Interviewer: The target is the exodeoxyribonuclease 7 small subunit from Actinomycetes: MPGSSDTPEQQPSPVGQQPLTYERARSELEDVVRRLEAGGITLEESLSLWERGEELAKVCQAFLEGARARLDSAVDAAGTGPADPGVR

The starting antibody Fv, numbered sequentially along each chain, is: VH: EVQLVESGGGLVQPGRSLRLSCTASGFYFFFFGMSWVRQAPGKGLEWVAEIKSFANSEHTEYAESVKGRFTISRDDSKSIVYLQMNSLRTEDTALYYCTRGPVDLSFFFFLLDYGLGVWGKGTTVTVSS VL: DIQMTQSPSSVSASVGDRVTITCRASQSTNSYLNWYQQKPGKAPKLLIYAASKLQSGVPSRFSGSGSGTDFTLTISSLQPEDFASYFCQQNYRGIYTFGGGTKVEME

Predicted structure:
């Protein structure tokens, strides 16, 4: 038997005037994925969650690629100094 | 209820072919990557193949031990994943599990590895003369 | 190719014991390592994902830790239902690799 038939409470989300941090984007992405994996929602709701998940994944990936680029730049700048590179 | 049911196993001679099917229910199949994992009698787990969702162009990957012989495919309209096994060898003898991978997003190939969270009961393939 | 070395291959333990299982990857990846439990005649069950996150419905006596190449599954107080085989698994660039397994047996 499915759980309660009460509709989930719908609340206005905070307006996105604040940029997402990686940690907030990652946390929301995990919630979206958990809801999709659990099932038990309508197709329309699943598609909306999927679309939000796609957006959040792009945000997370951009943060990670930016961090990788900064680390690569720091390693390249230091590559003539240290005797033994320990990165990679 | 989220469920995976494998079928198509049996006894076959080496060099022959067999096709396994896995029917999914209780979730929207087209959001997920799917895998096959096998376990030879008394042995550990061995991943066989993965097929990504539509969002990642149904990209496939194979274990080296089966590459060129096995083909994974999916039919989203029927919620079925297949494993076509050609040129079977005695070493392919195993219980074959169908598994559901994580939600498969276009840009999300390594960010969230939620593991293989849903498994079927498996279907047995025996390859012997 | 990532190789996963899991140790020990077996352990004899009693109810209430703390059990520790290790898994070592042949090269450093992210902290994306998963742990599975398998009882005889049953399909594997996911316990831990992303090295340390507990799958829904898994008792809190199970925990995972580690990063880079070295990972650990801990059962803080072994229960009778925990006698089973345990497998680590990593997904690196679409390639899944399982450890050889650890059988936890009643002493």
């Amino acid at each position: 038997m499915p759980g309660s038939s009460d509709t989930p409470e719908q609340q206005p989300s905070p307006v996105g005037q604040q940029p997402l941090t990686y940690e907030r984007a990652r946390s929301e992405l995990e919630d979206v994925v958990r809801r999709l994996e659990a099932g038990g929602i309508t197709l329309e709701e699943s598609l909306s969650l999927w679309e939000r998940g796609e957006e959040l994944a792009k945000v997370c990936q951009a943060f990670l690629e930016g961090a990788r680029a900064r680390l690569d730049s720091a390693v390249d700048a230091a590559g003539t100094g240290p005797a033994d590179p320990g990165v990679r | 209820e989220v469920q995976l049911v494998e079928s198509g196993g049996g006894l076959v001679q080496p060099g022959r072919s067999l096709r396994l099917s896995c029917t999914a229910s209780g979730f929207y199949f087209f959001f997920f990557g799917m895998s096959w994992v096998r376990q030879a009698p008394g042995k550990g787990l061995e991943w066989v193949a993965e097929i990504k969702s539509f969002a990642n162009s149904e990209h496939t990957e194979y274990a080296e031990s089966v590459k060129g012989r096995f083909t994974i495919s999916r039919d989203d309209s029927k919620s079925i994943v297949y494993l076509q096994m050609n040129s079977l060898r005695t070493e392919d003898t195993a219980l074959y599990y169908c598994t559901r991978g994580p939600v498969d997003l276009s840009f999300f190939f390594f960010l969230l590895d939620y593991g293989l969270g849903v498994w079927g009961k498996g279907t047995t393939v025996t390859v012997s003369s | 190719d990532i190789q996963m070395t899991q140790s020990p291959s077996s352990v004899s333990a009693s109810v209430g014991d703390r059990v520790t299982i290790t898994c070592r990857a042949s090269q450093s990846t992210n902290s994306y390592l998963n742990w599975y439990q398998q009882k005889p005649g049953k399909a594997p069950k996911l316990l831990i994902y992303a090295a340390s996150k507990l799958q829904s419905g898994v008792p809190s006596r199970f925990s995972g830790s580690g990063s880079g190449t070295d990972f650990t599954l801990t059962i803080s107080s072994l229960q009778p239902e925990d006698f089973a085989s345990y497998f680590c698994q990593q997904n690196y660039r679409g390639i899944y690799t399982f450890g050889g397994g650890t059988k936890v047996e009643m002493e």

Designer: All structures and outcomes here are computed predictions about the interface, not measurements.

Interviewer: The first round is H:P102G/L105K/Y114F. Does it retain, exceed or fall short of the starting design's binding?

Designer: H: and L: mark the antibody's heavy and light chains; target residues have no prefix. H:P102 grazes E37, H:L105 rests on W50, G53 and E54, and H:Y114 meets V33. Predicted binding falls short, so the start remains the running best. H:G102 still grazes E37 and H:F114 adds E30, but H:K105 loses G53 and H:F107 leaves K58. Lysine may fit poorly beside W50, though any of the mutations could be responsible.

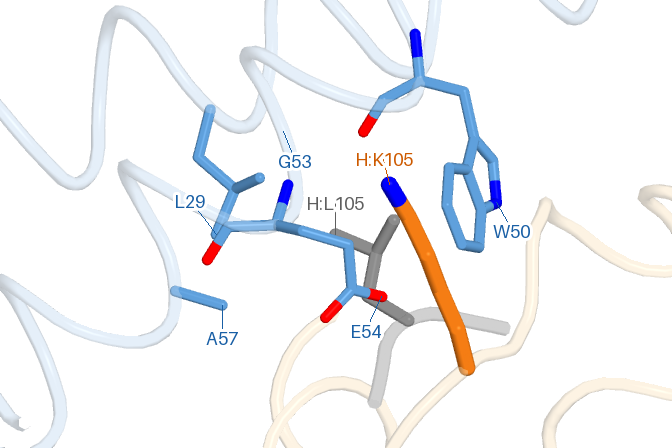
H:L105K near target W50, G53 and E54, with the old side chain gray, the new one orange and target residues blue. Only one of the repeated predictions is pictured each time, with dashes for its possible hydrogen bonds; the text goes by what most predictions agree on, which may be fewer bonds.

Interviewer: Does H:P102R/V103W/L105N disrupt association?

Designer: Between the proline and leucine just described, H:V103 sits against V33, L36 and E37. Yes, modelled association suffers. No reliable bound arrangement emerges, so I can only suggest that tryptophan is too bulky for the valine's place.

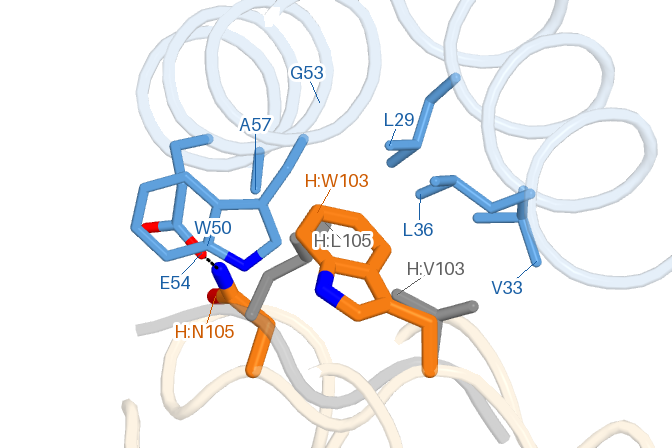
H:V103W/L105N with target V33, L36, W50 and E54.

Interviewer: H:F32R/L105I/L112M: good idea or bad idea for binding?

Designer: H:F32 touches E37, H:L105 the W50 patch, and H:L112 R26. Bad idea; predicted binding drops. The complex is too uncertain for its contacts to explain why.

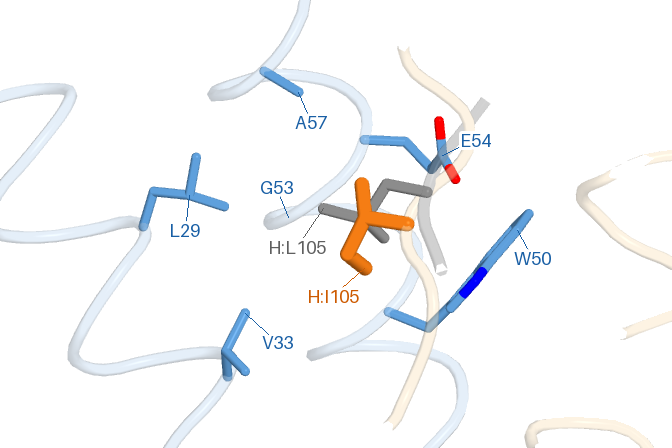
H:L105I with target W50, G53 and E54.

Interviewer: What would you expect H:G115K to do to binding strength?

Designer: H:G115, in CDR-H3, has no stable contact with the target. The mutation probably strengthens binding, by the prediction, and this becomes the running best. H:K115 forms a salt bridge with E37. Meanwhile H:R100 settles against E37 and L:Y32 hydrogen-bonds to R26, although H:Y114 leaves V33. Pairing the acidic E37 with a positive charge likely drives the gain.

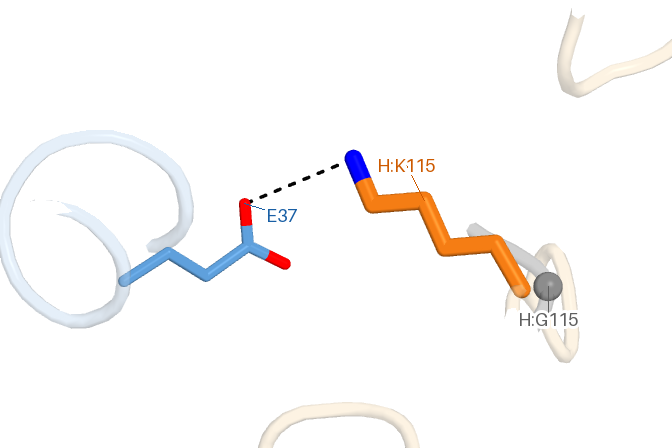
H:G115K with target E37.

Interviewer: How does H:F31L/F32W/R100N compare with that running best?

Designer: In CDR-H1, H:F31 covers L36, S46, L47 and W50, and H:F32 meets L36 and E37. H:R100 lies against E37 and hydrogen-bonds to its backbone. Computed binding falls short. H:L31 keeps only W50, H:W32 keeps only E37, and H:N100 disengages. Among other shifts, L:K53 loses its salt bridge to E30, and acidic H:D113 comes close to E37. Thinner packing and poorer charge pairing may both contribute.

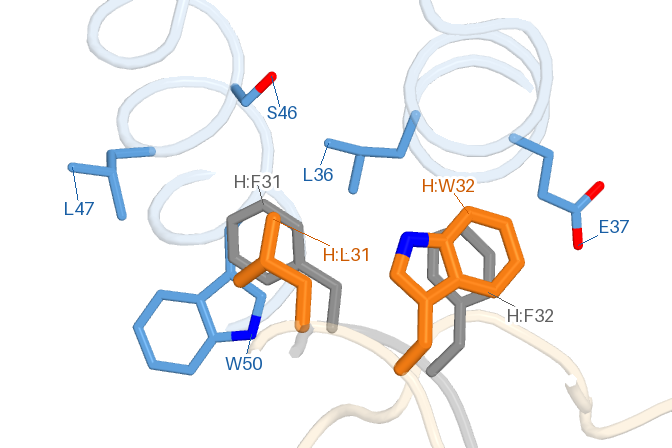
H:F31L/F32W with target L36, E37, S46, L47 and W50.

Interviewer: Does H:A55W/R100Y/L105N disrupt association?

Designer: H:A55, in CDR-H2, just brushes W50 and E54, while H:R100 holds E37 and H:L105 covers W50, G53 and E54. Yes, predicted association is severely disrupted. The antibody cannot be placed with confidence, so crowding near W50 and a lost bond to E37 are only guesses.

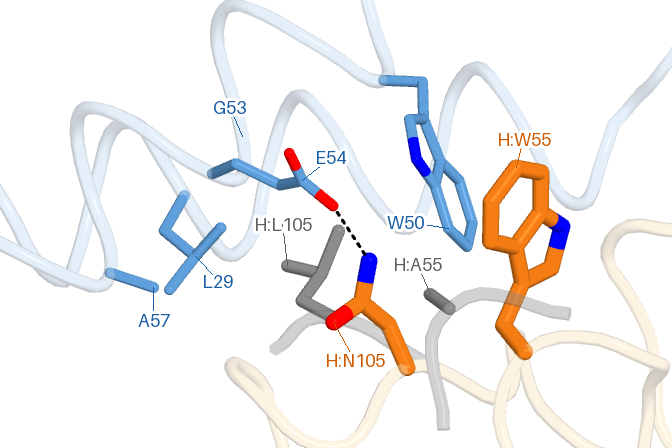
H:A55W/L105N with target W50, G53 and E54.

Interviewer: Is L:Y32P a good or a bad idea?

Designer: L:Y32, in CDR-L1, hydrogen-bonds to R26. Neither, really. Predicted binding holds steady, and the running best keeps its tyrosine. Proline makes no lasting contact, which suggests that bond is worth little, perhaps because water can replace it.

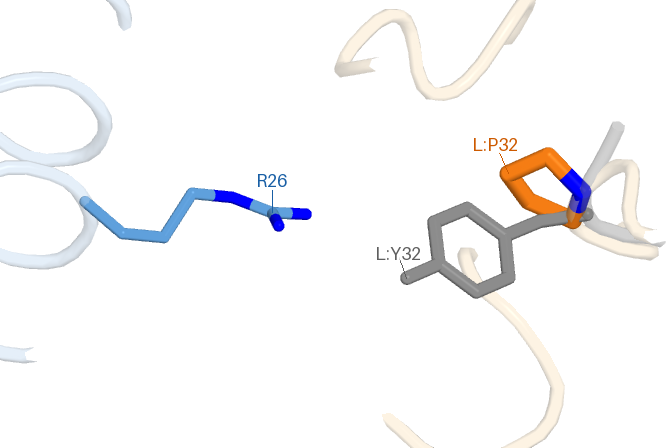
L:Y32P with target R26.

Interviewer: What, if anything, should H:L105N do on its own?

Designer: It replaces the leucine on W50, G53 and E54. I expect essentially no change in binding, and it isn't carried forward. H:N105 stays on W50 and hydrogen-bonds to E54. H:F107 and H:F108 gain packing nearby, while losses include the backbone bond from H:S106 to E54. These changes seem to cancel. That points to the accompanying mutations in the earlier combinations containing H:L105N, though effects need not simply add.

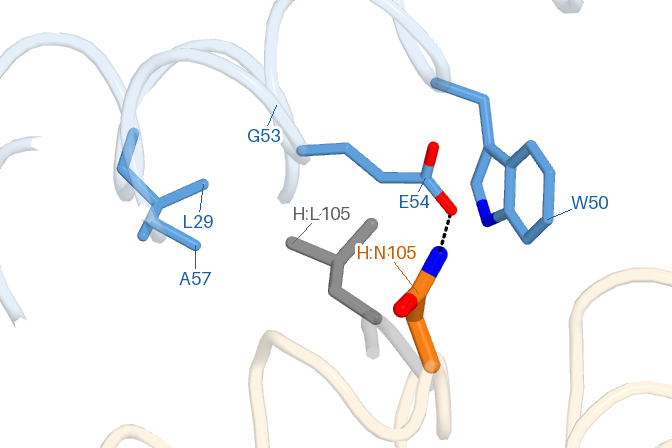
H:L105N with target W50, G53 and E54.

Interviewer: Does H:R100N alone retain, exceed or fall short of the running best's binding?

Designer: The arginine leans on E37 and bonds to its backbone. The variant's predicted binding falls short. Asparagine makes no stable contact, probably because it is too short to reach. This could account for some of the decline with H:F31L/F32W/R100N.

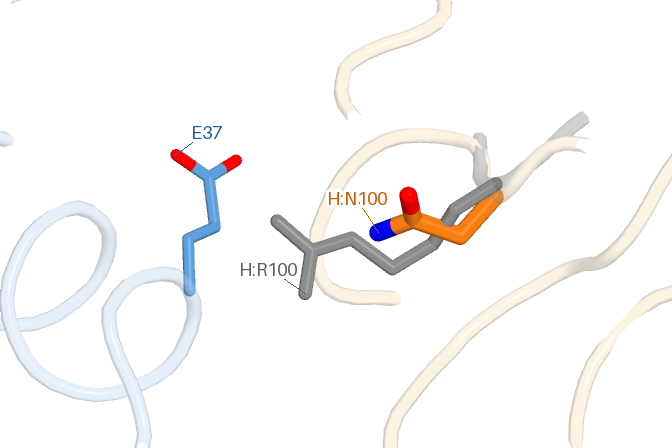
H:R100N with target E37.

Interviewer: Does H:L105F disrupt association?

Designer: Again we start from leucine on W50, G53 and E54. No, modelled association is promoted, giving a new running best. H:F105 keeps those partners and extends to L29, V33 and A57, while H:A55 settles onto W50. The ring apparently fills a largely hydrophobic space between the target's helices that leucine and asparagine leave partly empty.

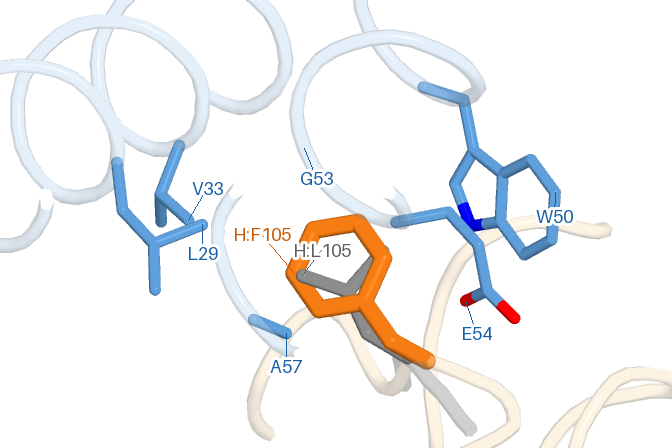
H:L105F with target L29, V33, W50, G53, E54 and A57.

Interviewer: H:Y28I/V103E with L:Y32W: good idea or bad?

Designer: H:Y28 hydrogen-bonds to the backbone of I41 and L43 and lies along T42, L43 and S46. H:V103 touches V33 and L36, and L:Y32 bonds to R26. Bad idea; predicted binding drops sharply. There is no trustworthy structure to inspect. I suspect the glutamate, which puts a negative charge by hydrophobic residues and near E37, but its effect isn't isolated.

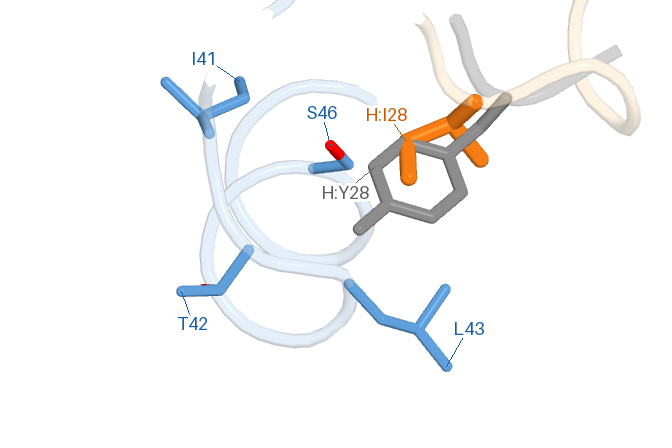
H:Y28I with target I41, T42, L43 and S46.

Interviewer: What would you expect from H:L112G/D113N with L:Y32P?

Designer: In the running best, neither heavy-chain residue has a persistent contact, and L:Y32 bonds to R26. Probably nothing: computed binding is about the same, and the running best stands. None of the replacements engages the target, so these side chains appear to contribute little here.

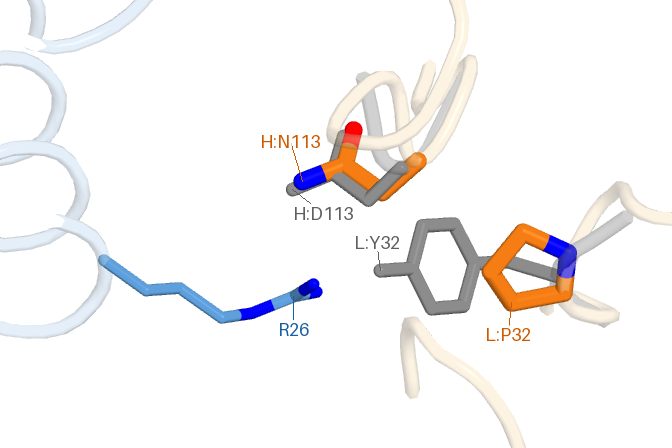
L:Y32P and H:D113N with target R26.

Interviewer: Does H:E58Y/F107Y/F108G match, exceed or fall short of the running best?

Designer: H:F107 touches K58, whereas H:E58 and H:F108 have no regular partner. The variant exceeds it in predicted binding, and all three mutations are carried forward. H:Y107 lies along E54, A57, K58 and Q61, and the backbone of H:G108 hydrogen-bonds to Q61. H:Y58 remains unengaged. Glycine's flexibility may let the loop lay the tyrosine along the helix, but no single mutation can take the credit.

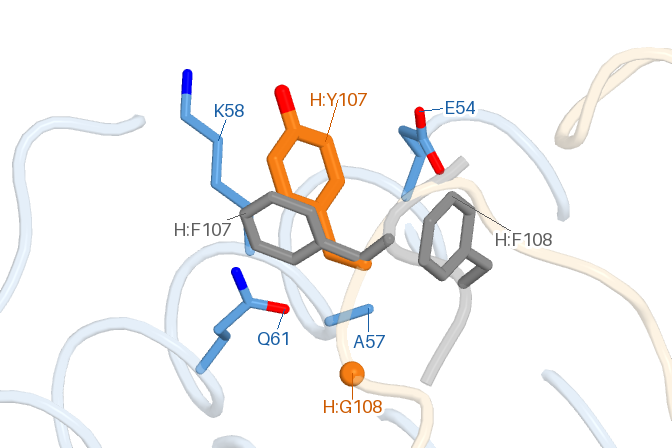
H:F107Y/F108G with target E54, A57, K58 and Q61.

Interviewer: Does H:L111A disrupt association?

Designer: H:L111 rests against R26 and C60. No, predicted association is about the same, and the leucine stays. Alanine loses those contacts, and the neighbouring loop residues give up packing on A57 and L64 and the backbone bond to Q61. L:K53 also nears the similarly charged R26. H:L112 picks up L29, which may compensate, but the contacts don't fully explain the tolerance.

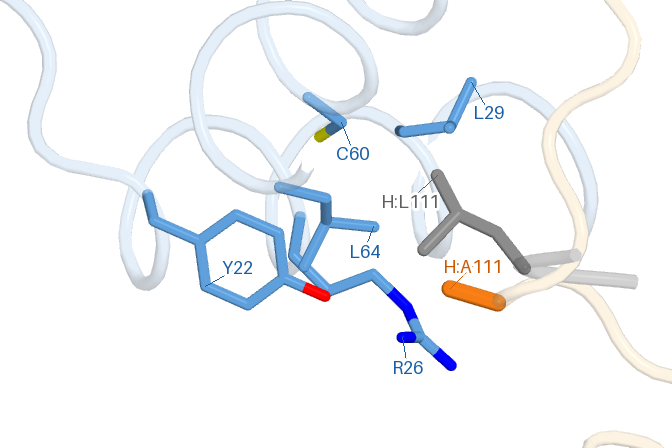
H:L111A with target R26, L29, C60 and L64.

Interviewer: And H:Y28T, good idea or bad?

Designer: That tyrosine bonds to the backbone of I41 and L43 and covers T42, L43 and S46. Neither; modelled binding holds steady, leaving the running best unchanged. H:T28 touches and hydrogen-bonds to S46, and H:G26 gains a backbone bond with G40, while H:F31 loses L36. The new bonds may offset the lost contacts.

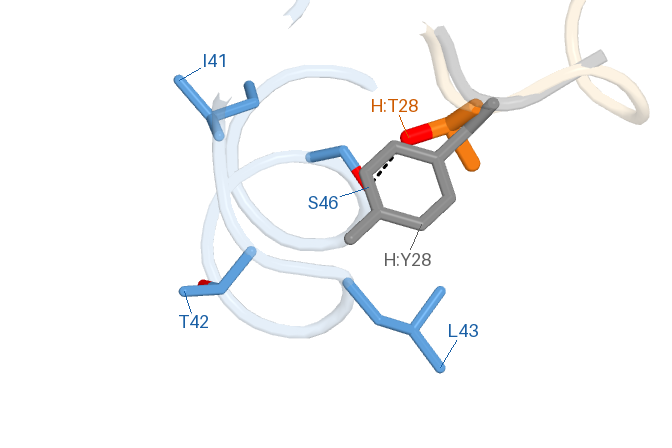
H:Y28T with target I41, T42, L43 and S46.

Interviewer: What would H:Y28F do to binding strength, if anything?

Designer: It removes the hydroxyl from the same tyrosine, beside I41 and L43. Probably nothing, according to the prediction, so tyrosine is kept. H:F28 still lies along T42, L43 and S46 without the hydrogen bonds, suggesting they add little net strength.

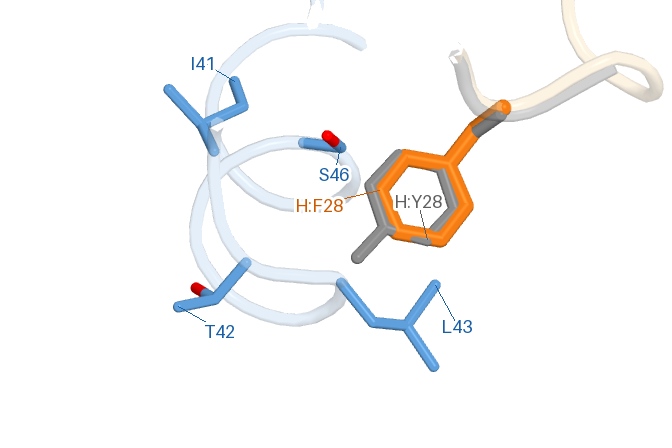
H:Y28F with target I41, T42, L43 and S46.

Interviewer: Which design ranks best overall?

Designer: The one carrying H:E58Y/L105F/F107Y/F108G/G115K. Its predicted binding is far better than the start's, and its interface is modelled with confidence: VH: EVQLVESGGGLVQPGRSLRLSCTASGFYFFFFGMSWVRQAPGKGLEWVAEIKSFANSYHTEYAESVKGRFTISRDDSKSIVYLQMNSLRTEDTALYYCTRGPVDFSYGFFLLDYKLGVWGKGTTVTVSS VL: DIQMTQSPSSVSASVGDRVTITCRASQSTNSYLNWYQQKPGKAPKLLIYAASKLQSGVPSRFSGSGSGTDFTLTISSLQPEDFASYFCQQNYRGIYTFGGGTKVEME

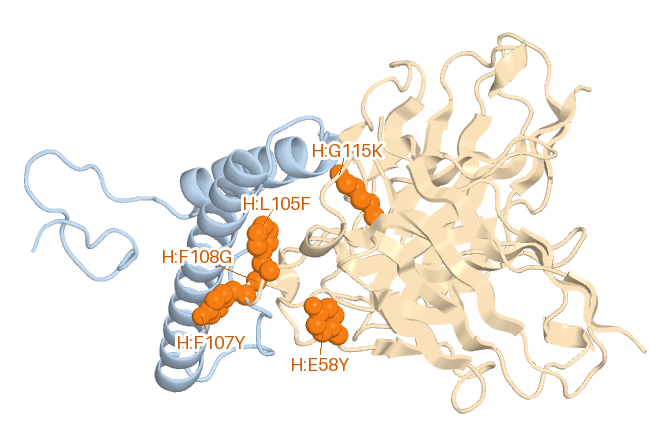
The whole final complex, with the target pale blue, the binder pale orange and side chains that differ from the start as orange spheres.

Interviewer: So what does this target want from a binder?

Designer: The predictions favor hydrophobic packing across its helices and positive residues around E37. That means phenylalanine at H:105, spanning L29, V33, W50 and A57; lysine at H:115 for the salt bridge; and arginine at H:100 to reach the backbone of E37. They also favor H:Y107 with H:G108 along the helix from E54 to Q61, a pair seen only together with H:Y58.

They support keeping the aromatics H:F31 and H:F32 and the small, nonpolar H:V103 around L36, though that evidence comes from combined mutations. L:K53 pairs with E30, but is never varied. There is more freedom at H:28, which accepts threonine or phenylalanine, and at H:111 to H:113 and L:32.

The clearest thing to avoid is shortening H:R100 to asparagine. More tentatively, the predictions disfavor bulk or negative charge at H:103, tryptophan at H:55 and lysine at H:105.